User: What chemical problem does this site on the terminase small subunit pose for an antibody Fv?

Target: MEAIERDYPSCVREFVEPVRAIEKYRELYRDIIGAGTQLQYSDRHALGDLAVMIVESEILRGELYEKGDAMEVNGDKGNVVTKKNPARDALEKLRPKIHAMMREFKMTPGSRKSVITNPGSSGSSLDAEFEDF

Starting Fv: VH: QVQLKESGPGILQPSQTLSLTCSFSGFSLSTSDVVVSWIRQPSGKGLEWLAHIYWDDVKTYNPSLKSRLKISKDTSNNQVFLKITSVDTADTATYYCVQTGKNYWGQGTSVTVSS VL: DIVLTQSPGSLAVSLGQRATISCRASESIDNLALPYAHWYQQKPGQPPKLLIYRNSSRASGIPDRFSGSGSRTDFTLTINPVEADDVATYYCQQSLKGLLTFGAGTKLEIK

Backbone model:
């Protein structure tokens, strides 16, 4: 097992669901390496943050699927009161952070296309948009 | 179908080392989503977490007891072990092993430290 | 360490009535608006059984009369209506940062 994959950072281990975060961290590592992107050992911390954020988004989405955007709760007087599910706002704030971090790891189509610099190439220049390896 | 069973000495004397074994079936520590933990409960009292062991042999311990605890595993025999050194009467409790990811508990084993 | 304070230590409730058990954490146990407070039921001679995870989600097989609510530092387990089978000790537990701490427990009895 490679050192980056083995030595997951403290943010992953100290997460509230550490097993899910460790699995996501390793999944991301394998995906990034399999796409041909090179990583430095110090990238562990950013990769760990991305793994944690993705797992957080999964948990928040699960909460929304189970309970919906509005939740009925017991009020102080025993009546039923409707309140906004806070998971929606948390998910909306988290999404752009995840996407930004994914771009740092070349995990979005736009971030991979940024290396195209020769528009005069034939249709085969689309091959230059794809990583060998 | 998941089962965990604790075993230990039942009774021991102060200053000895308590050795506990968790034998389990229905899951393996070779899969990456498994954590086994030890939690104890003195009679008539609350629950106290002691340690986790992960499938990749990473270990975490309750900070207040860390100097006395050692957790280990034998993946091929589906066993997890806990040692507590220098026991005293405060270590008298029921000891549980727990598959924390899925929240499966063993039945517990009673340990009494008596002089 | 995060300390969980349960109240009351015990309570007696008539069958069919509501039981309310409180858990206060020494610091917030929310992670991105999701409280990592959990509730367990323990009957004599048995291991604890998970009732509620992440504040308000019922574990598999747990009936609707068990519900959890709260956020940040103040959490409540509600049992409504109380049935004879609910005689047990109830514990709150937090799992923030992968370290587990439990409240001291609340014994529920039937009047």
């Amino acid at each position: 097992m490679e050192a980056i994959e083995r030595d997951y950072p403290s943010c992953v281990r100290e997460f509230v669901e550490p097993v899910r975060a460790i699995e996501k961290y390793r999944e991301l590592y394998r995906d990034i390496i399999g796409a041909g992107t090179q990583l430095q050992y110090s990238d562990r911390h950013a990769l760990g943050d991305l793994a944690v954020m993705i797992v957080e988004s999964e948990i928040l989405r699960g909460e929304l699927y189970e309970k919906g955007d509005a939740m009925e709760v017991n009020g102080d007087k025993g009546n039923v009161v409707t309140k906004k599910n806070p998971a929606r706002d948390a998910l909306e704030k988290l999404r752009p952070k995840i996407h930004a971090m994914m771009r740092e790891f070349k995990m979005t189509p736009g971030s991979r296309k940024s290396v195209i610099t020769n528009p005069g190439s034939s249709g085969s220049s689309l091959d230059a948009e794809f990583e060998d390896f | 179908q998941v089962q965990l069973k604790e075993s230990g000495p039942g009774i021991l004397q102060p200053s000895q080392t308590l050795s506990l074994t968790c034998s389990f079936s229905g899951f393996s520590l070779s899969t990456s989503d498994v954590v086994v933990s030890w939690i104890r409960q003195p009679s008539g009292k609350g629950l106290e977490w002691l340690a986790h062991i992960y499938w990749d042999d990473v270990k975490t311990y309750n900070p207040s007891l860390k100097s006395r605890l050692k957790i280990s595993k034998d993946t091929s025999n589906n066993q997890v072990f806990l040692k507590i050194t220098s026991v005293d009467t405060a270590d008298t409790a029921t000891y549980y092993c727990v598959q924390t990811g899925k929240n499966y508990w063993g039945q517990g084993t009673s340990v009494t430290v008596s002089s | 360490d995060i300390v969980l304070t349960q109240s009351p230590g015990s309570l007696a409730v008539s069958l069919g009535q509501r039981a309310t058990i409180s858990c206060r954490a020494s610091e917030s146990i929310d992670n991105l608006a999701l409280p990592y407070a959990h509730w367990y039921q323990q009957k004599p001679g048995q291991p604890p059984k998970l009732l509620i995870y992440r504040n308000s989600s019922r574990a598999s097989g747990i009936p609707d009369r068990f519900s959890g609510s709260g956020s940040r530092t103040d959490f409540t387990l509600t049992i409504n209506p109380v049935e004879a089978d609910d005689v047990a000790t109830y514990y709150c537990q937090q799992s923030l940062k992968g370290l587990l701490t439990f409240g001291a427990g609340t014994k529920l009895e039937i009047k």

Expert: The largely helical site mixes exposed hydrocarbon with acidic and basic side chains, so a binder has to cover greasy patches while accommodating the charges beside them. All structures and binding outcomes here are computed, not measured. Numbering runs sequentially along each chain; H: and L: mark the heavy and light chains, and target residues have no prefix.

User: L:Pro35 in CDR-L1 has no steady target contact. Would swapping the parent for L:P35N improve predicted binding?

Expert: No, a large setback. The mutant has no reliable pose. Proline restricts the backbone, so it may hold the neighbouring contact residues in place.

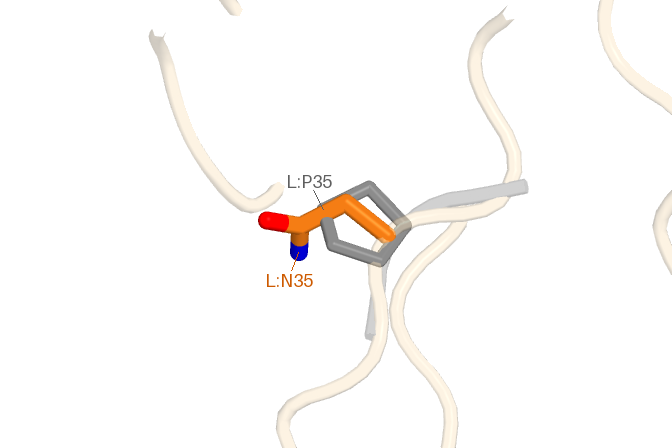
L:P35N has no target residue close enough to draw; close-ups show old side chains in gray, new ones in orange and target residues in blue. In every panel, a dashed line is a polar contact in that particular model; some don't hold up in repeat predictions, and the text doesn't count them.

User: H:Ser32 in CDR-H1 makes no steady contact, while H:Tyr54 in CDR-H2 lies against Pro18 and Ile22. H:S32G with H:Y54E: predicted gain, loss, or wash?

Expert: Loss, and the pose becomes uncertain. A carboxylate probably suits that hydrocarbon patch poorly, but glycine could also loosen its loop.

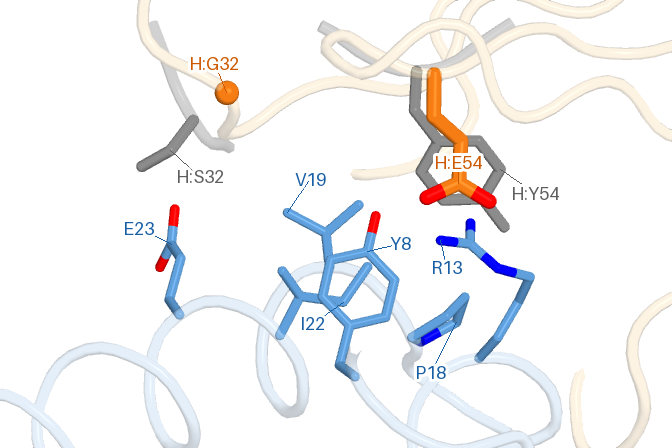
H:S32G and H:Y54E, overlaid on the parent's pose near Arg13, Pro18 and Ile22.

User: L:Ala33 in CDR-L1 touches Pro86. Briefly: L:A33P and predicted binding?

Expert: Little effect, so the parent stays. Proline reaches Leu60, Pro86 and Ala90, while L:Leu32 loses Leu94; the changes may cancel.

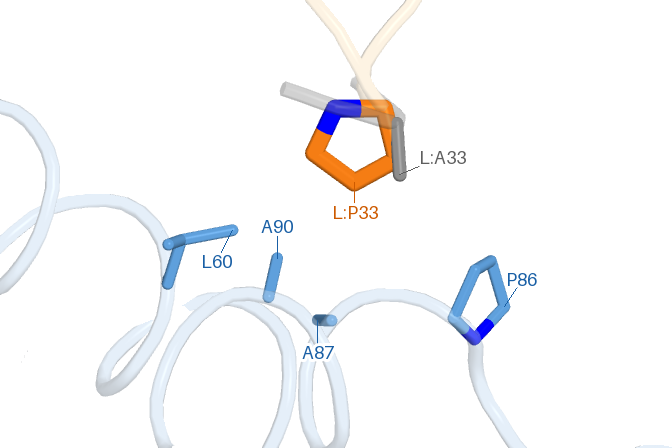
L:A33P with Leu60, Pro86 and Ala90.

User: H:Asp33 in CDR-H1 sits near the like charge of Glu23. Does H:D33Y favour modelled binding or disfavour it?

Expert: Favours it, making this the new parent. Tyrosine rests against Ile22, Glu23 and Arg26 and hydrogen-bonds to Arg26. Elsewhere, H:Trp55 gains Pro18 and L:Ser57 bonds to Glu66, though L:Leu32 loses Leu94. Replacing repulsion with packing is the likely benefit.

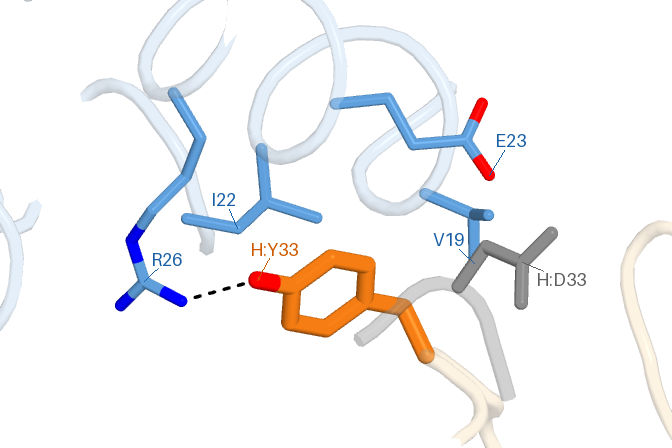
H:D33Y with Ile22, Glu23 and Arg26, the old binder overlaid on the new pose.

User: Neither H:Asp57 in CDR-H2 nor H:Asn103 in CDR-H3 steadily touches the target. Do H:D57E and H:N103D together impair predicted binding?

Expert: No, they improve it, and both carry forward. Neither new residue makes steady contact, so the contacts offer no explanation, and neither can be credited alone.

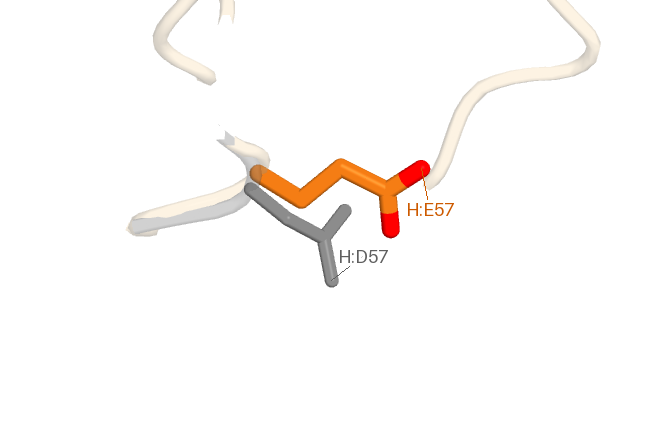
H:D57E, with no target residue close enough to draw.

User: L:Ala33 touches Pro86, and its CDR-L1 neighbour L:Leu34 nestles against Ile59, Leu60 and Glu63. Does predicted binding survive L:A33L with L:L34N intact?

Expert: No, it weakens greatly, and no dependable pose emerges. The added leucine might crowd the loop, or the polar asparagine might cover the greasy helix face poorly.

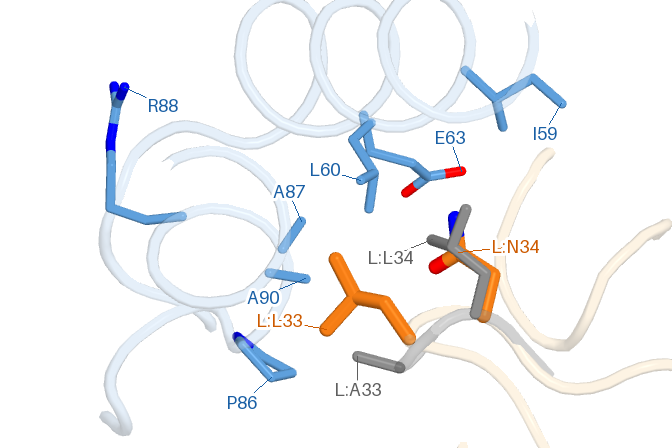
L:A33L and L:L34N, overlaid on the parent's pose near Ile59, Leu60, Glu63 and Pro86.

User: L:Ser57 in CDR-L2 hydrogen-bonds to Lys67. Would trading the parent for L:S57F improve predicted binding?

Expert: No, a large setback. Phenylalanine gives up that bond and lies on Ile59 and Glu63. The pose shifts: L:Arg54 gains a salt bridge to Glu56, but L:Leu32 leaves Glu56, L:Ala33 leaves Pro86 and H:Tyr33 stops packing on Arg26. The ring probably fits only by displacing the binder.

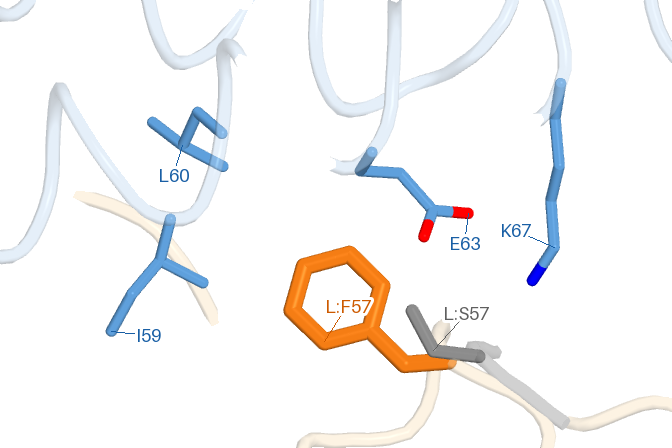
L:S57F with Ile59, Glu63 and Lys67, the old binder overlaid on the new pose.

User: L:Leu96 in CDR-L3 just grazes Val16. Quick check on L:L96V: predicted gain, loss, or wash?

Expert: Wash, so leucine stays. Valine sits against Val16, and either aliphatic side chain seems adequate here.

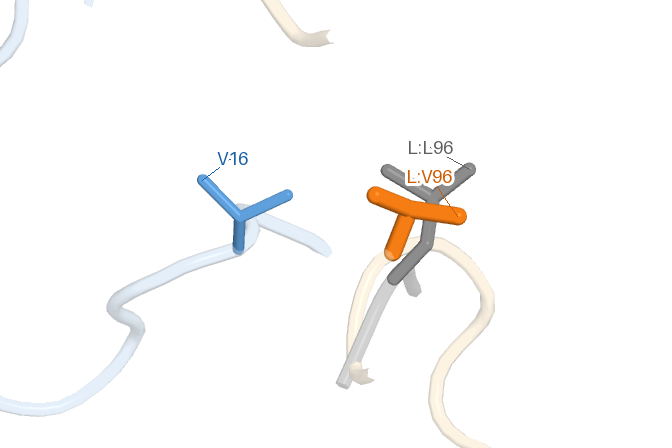
L:L96V beside Val16.

User: L:Leu34 covers Ile59, Leu60 and Glu63. Briefly: L:L34Y and predicted binding?

Expert: Impairs it severely. Tyrosine touches the same residues, so the contacts alone don't explain it. A broad, flat ring may fit this helix face less well than a branched chain.

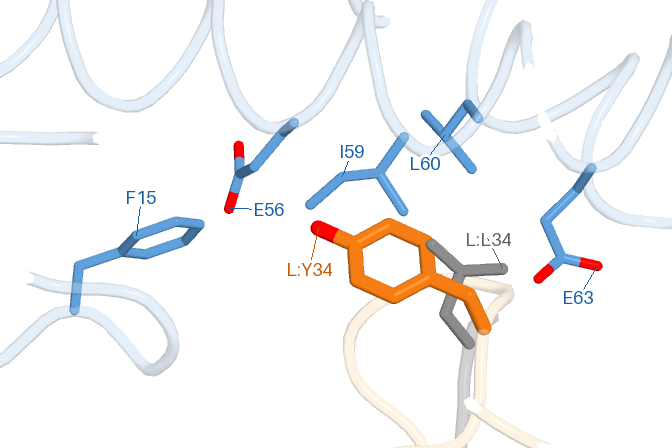
L:L34Y with Ile59, Leu60 and Glu63.

User: H:Tyr54 now lies against Arg13 and Pro18. Does H:Y54R favour modelled binding or disfavour it?

Expert: Strongly disfavours it. Arginine touches Arg13 and hydrogen-bonds to its backbone, but leaves Pro18. H:Asp56 loses its bond to Tyr8, and H:Val58 loses Arg13. With the earlier glutamate mutant, this suggests that neither charge replaces the ring's packing.

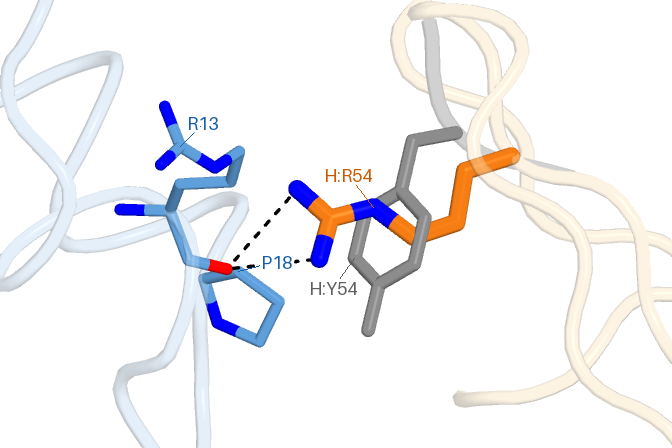
H:Y54R with Arg13 and Pro18.

User: Take L:Leu34 again, on Ile59, Leu60 and Glu63. Does L:L34H impair predicted binding?

Expert: Yes, severely. Histidine keeps those contacts and adds a hydrogen bond to Glu63, but L:Tyr36 loses both its packing and its bond with Glu17. The polar ring may disturb the loop more than its new bond repays.

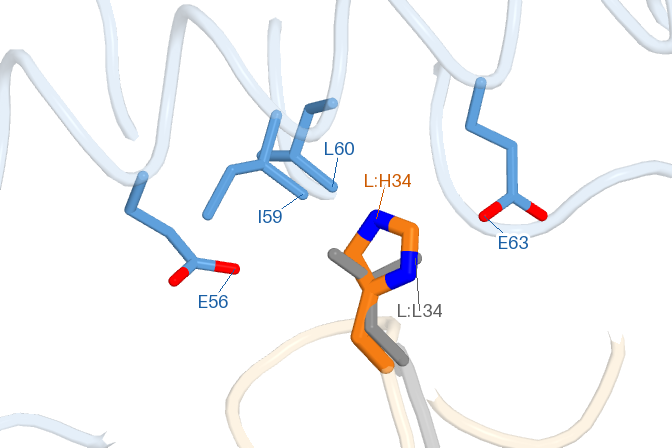
L:L34H with Ile59, Leu60 and Glu63.

User: L:Leu34 has those same partners, and L:Ser95 in CDR-L3 brushes Val16. Does predicted binding survive L:L34F with L:S95N intact?

Expert: No, it weakens greatly. The pose moves, leaving phenylalanine skimming Glu56 and asparagine skimming Glu14. H:Tyr54 loses Pro18, and the bonds from H:Asp56 to Tyr8 and L:Tyr36 to Glu17 disappear. A poorly fitting ring would agree with the earlier mutants, though asparagine may contribute.

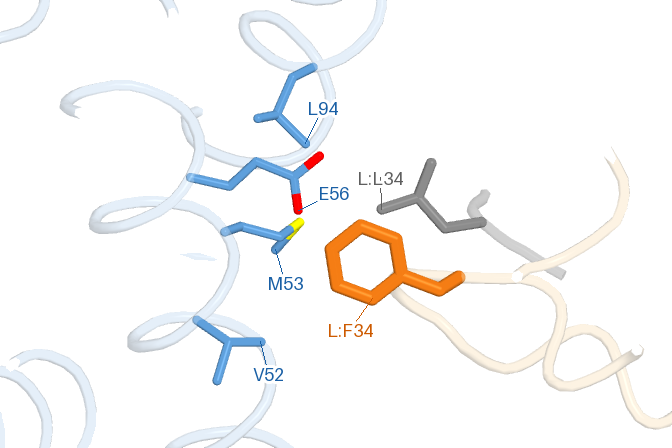
L:L34F with Met53, Glu56 and Leu94, the old binder overlaid on the new pose.

User: Would replacing L:Leu34, still on Ile59, Leu60 and Glu63, through L:L34I improve predicted binding?

Expert: Yes, an improvement, and this becomes the parent. Isoleucine has the same partners, so the contacts don't show why. It keeps leucine's size and aliphatic character, and branching nearer the backbone may fit better or steady the loop.

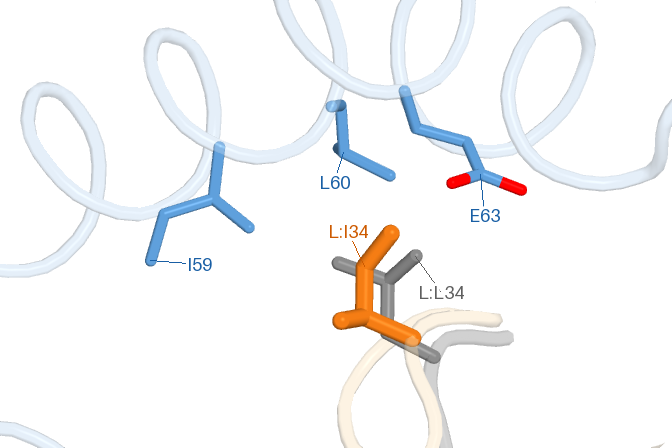
L:L34I with Ile59, Leu60 and Glu63.

User: H:Trp55 in CDR-H2 now spans Tyr8, Pro18, Val19 and Ile22, and hydrogen-bonds to Tyr8. H:W55M: predicted gain, loss, or wash?

Expert: Loss. Methionine holds no steady contact. Although hydrophobic, it lacks the indole's breadth and NH donor, which this patch probably needs.

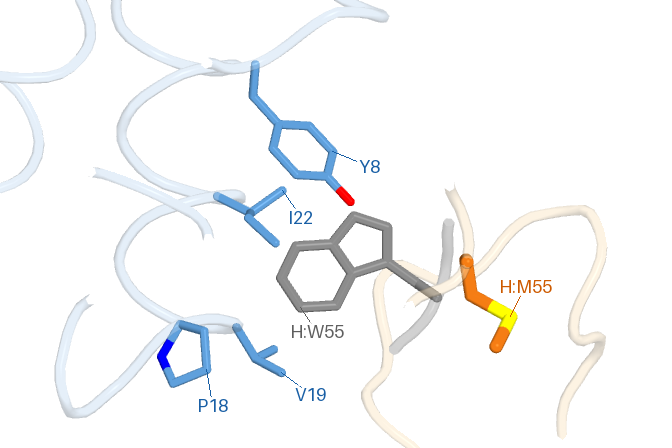
H:W55M with Tyr8, Pro18, Val19 and Ile22.

User: H:Val58 in CDR-H2 touches Arg13, and L:Leu32 in CDR-L1 rests on Glu56. Briefly: H:V58L with L:L32S, and predicted binding?

Expert: The pair impairs it severely. H:Leu58 makes no steady contact, and L:Ser32 trades packing for a hydrogen bond to Glu56. Lost packing at either position could be responsible.

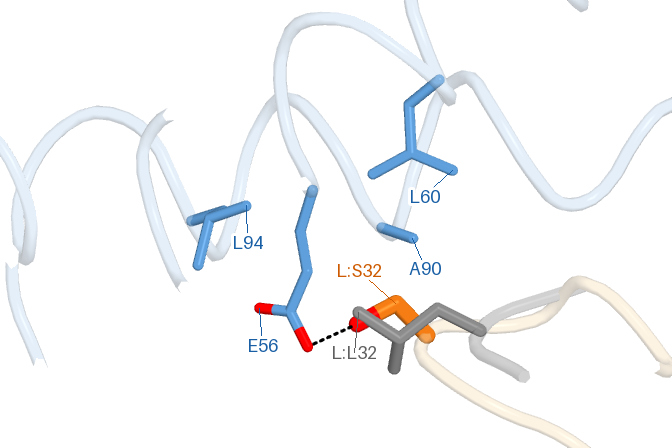
L:L32S with Glu56, Leu60 and Leu94.

User: L:Ala33 still touches Pro86. In the present parent, does L:A33P favour modelled binding or disfavour it?

Expert: Strongly disfavours it. Proline touches Leu60 and Ala90 but misses Pro86. L:Ile34 and L:Tyr36 gain contacts, but L:Asn31 loses its bond to Glu56, L:Leu32 comes off that residue, and H:Tyr54 leaves Pro18. This mutation was neutral earlier; perhaps proline beside isoleucine overconstrains the loop, although the heavy chain has also changed since then.

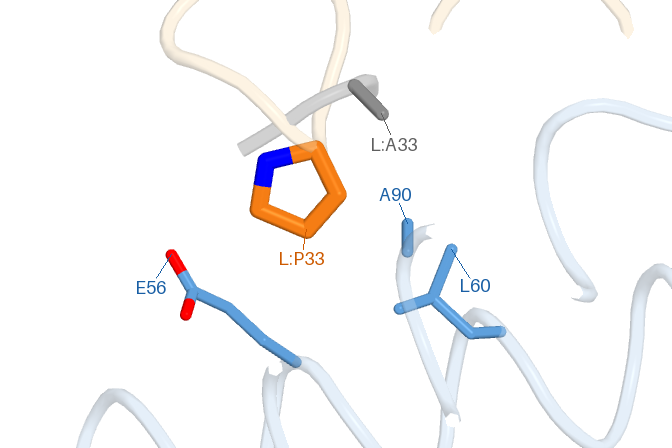
L:A33P with Glu56, Leu60 and Ala90, the old binder overlaid on the new pose.

User: Which design comes out best overall?

Expert: The one carrying H:D33Y, H:D57E, H:N103D and L:L34I. It is predicted to bind far better than the starting Fv, with a confidently modelled interface.

Final Fv: VH: QVQLKESGPGILQPSQTLSLTCSFSGFSLSTSYVVVSWIRQPSGKGLEWLAHIYWDEVKTYNPSLKSRLKISKDTSNNQVFLKITSVDTADTATYYCVQTGKDYWGQGTSVTVSS VL: DIVLTQSPGSLAVSLGQRATISCRASESIDNLAIPYAHWYQQKPGQPPKLLIYRNSSRASGIPDRFSGSGSRTDFTLTINPVEADDVATYYCQQSLKGLLTFGAGTKLEIK

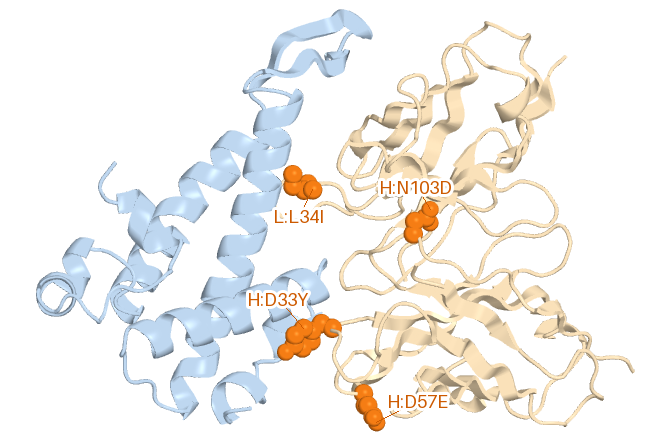
The final complex, with the target pale blue, the binder pale orange and side chains that differ from the start as orange spheres.

User: What does this target want from a binder?

Expert: The predictions favour aromatic heavy-chain residues over the target's early loop and helix: H:Tyr33 on Ile22 and Arg26, H:Tyr54 on Arg13 and Pro18, and H:Trp55 across Tyr8, Pro18, Val19 and Ile22. Beside them, H:Asp56 bonds to Tyr8 and pairs with Arg13, which H:Val58 also touches.

On the light chain, they favour a compact aliphatic residue against Ile59, Leu60 and Glu63, with L:Ile34 the best tried, and keeping its neighbours L:Leu32, L:Ala33 and L:Pro35. Polar contacts surround that patch: L:Asn31 to Glu56, L:Tyr36 and L:Arg54 to Glu17, and L:Ser56 to Lys67.

They argue against an acid facing Glu23, a charge replacing H:Tyr54, a slimmer residue replacing H:Trp55, and rings replacing L:Ile34 or L:Ser57. They also caution against counting on an extra hydrogen bond to repay lost packing, or on a once-neutral mutation staying neutral in a new parent.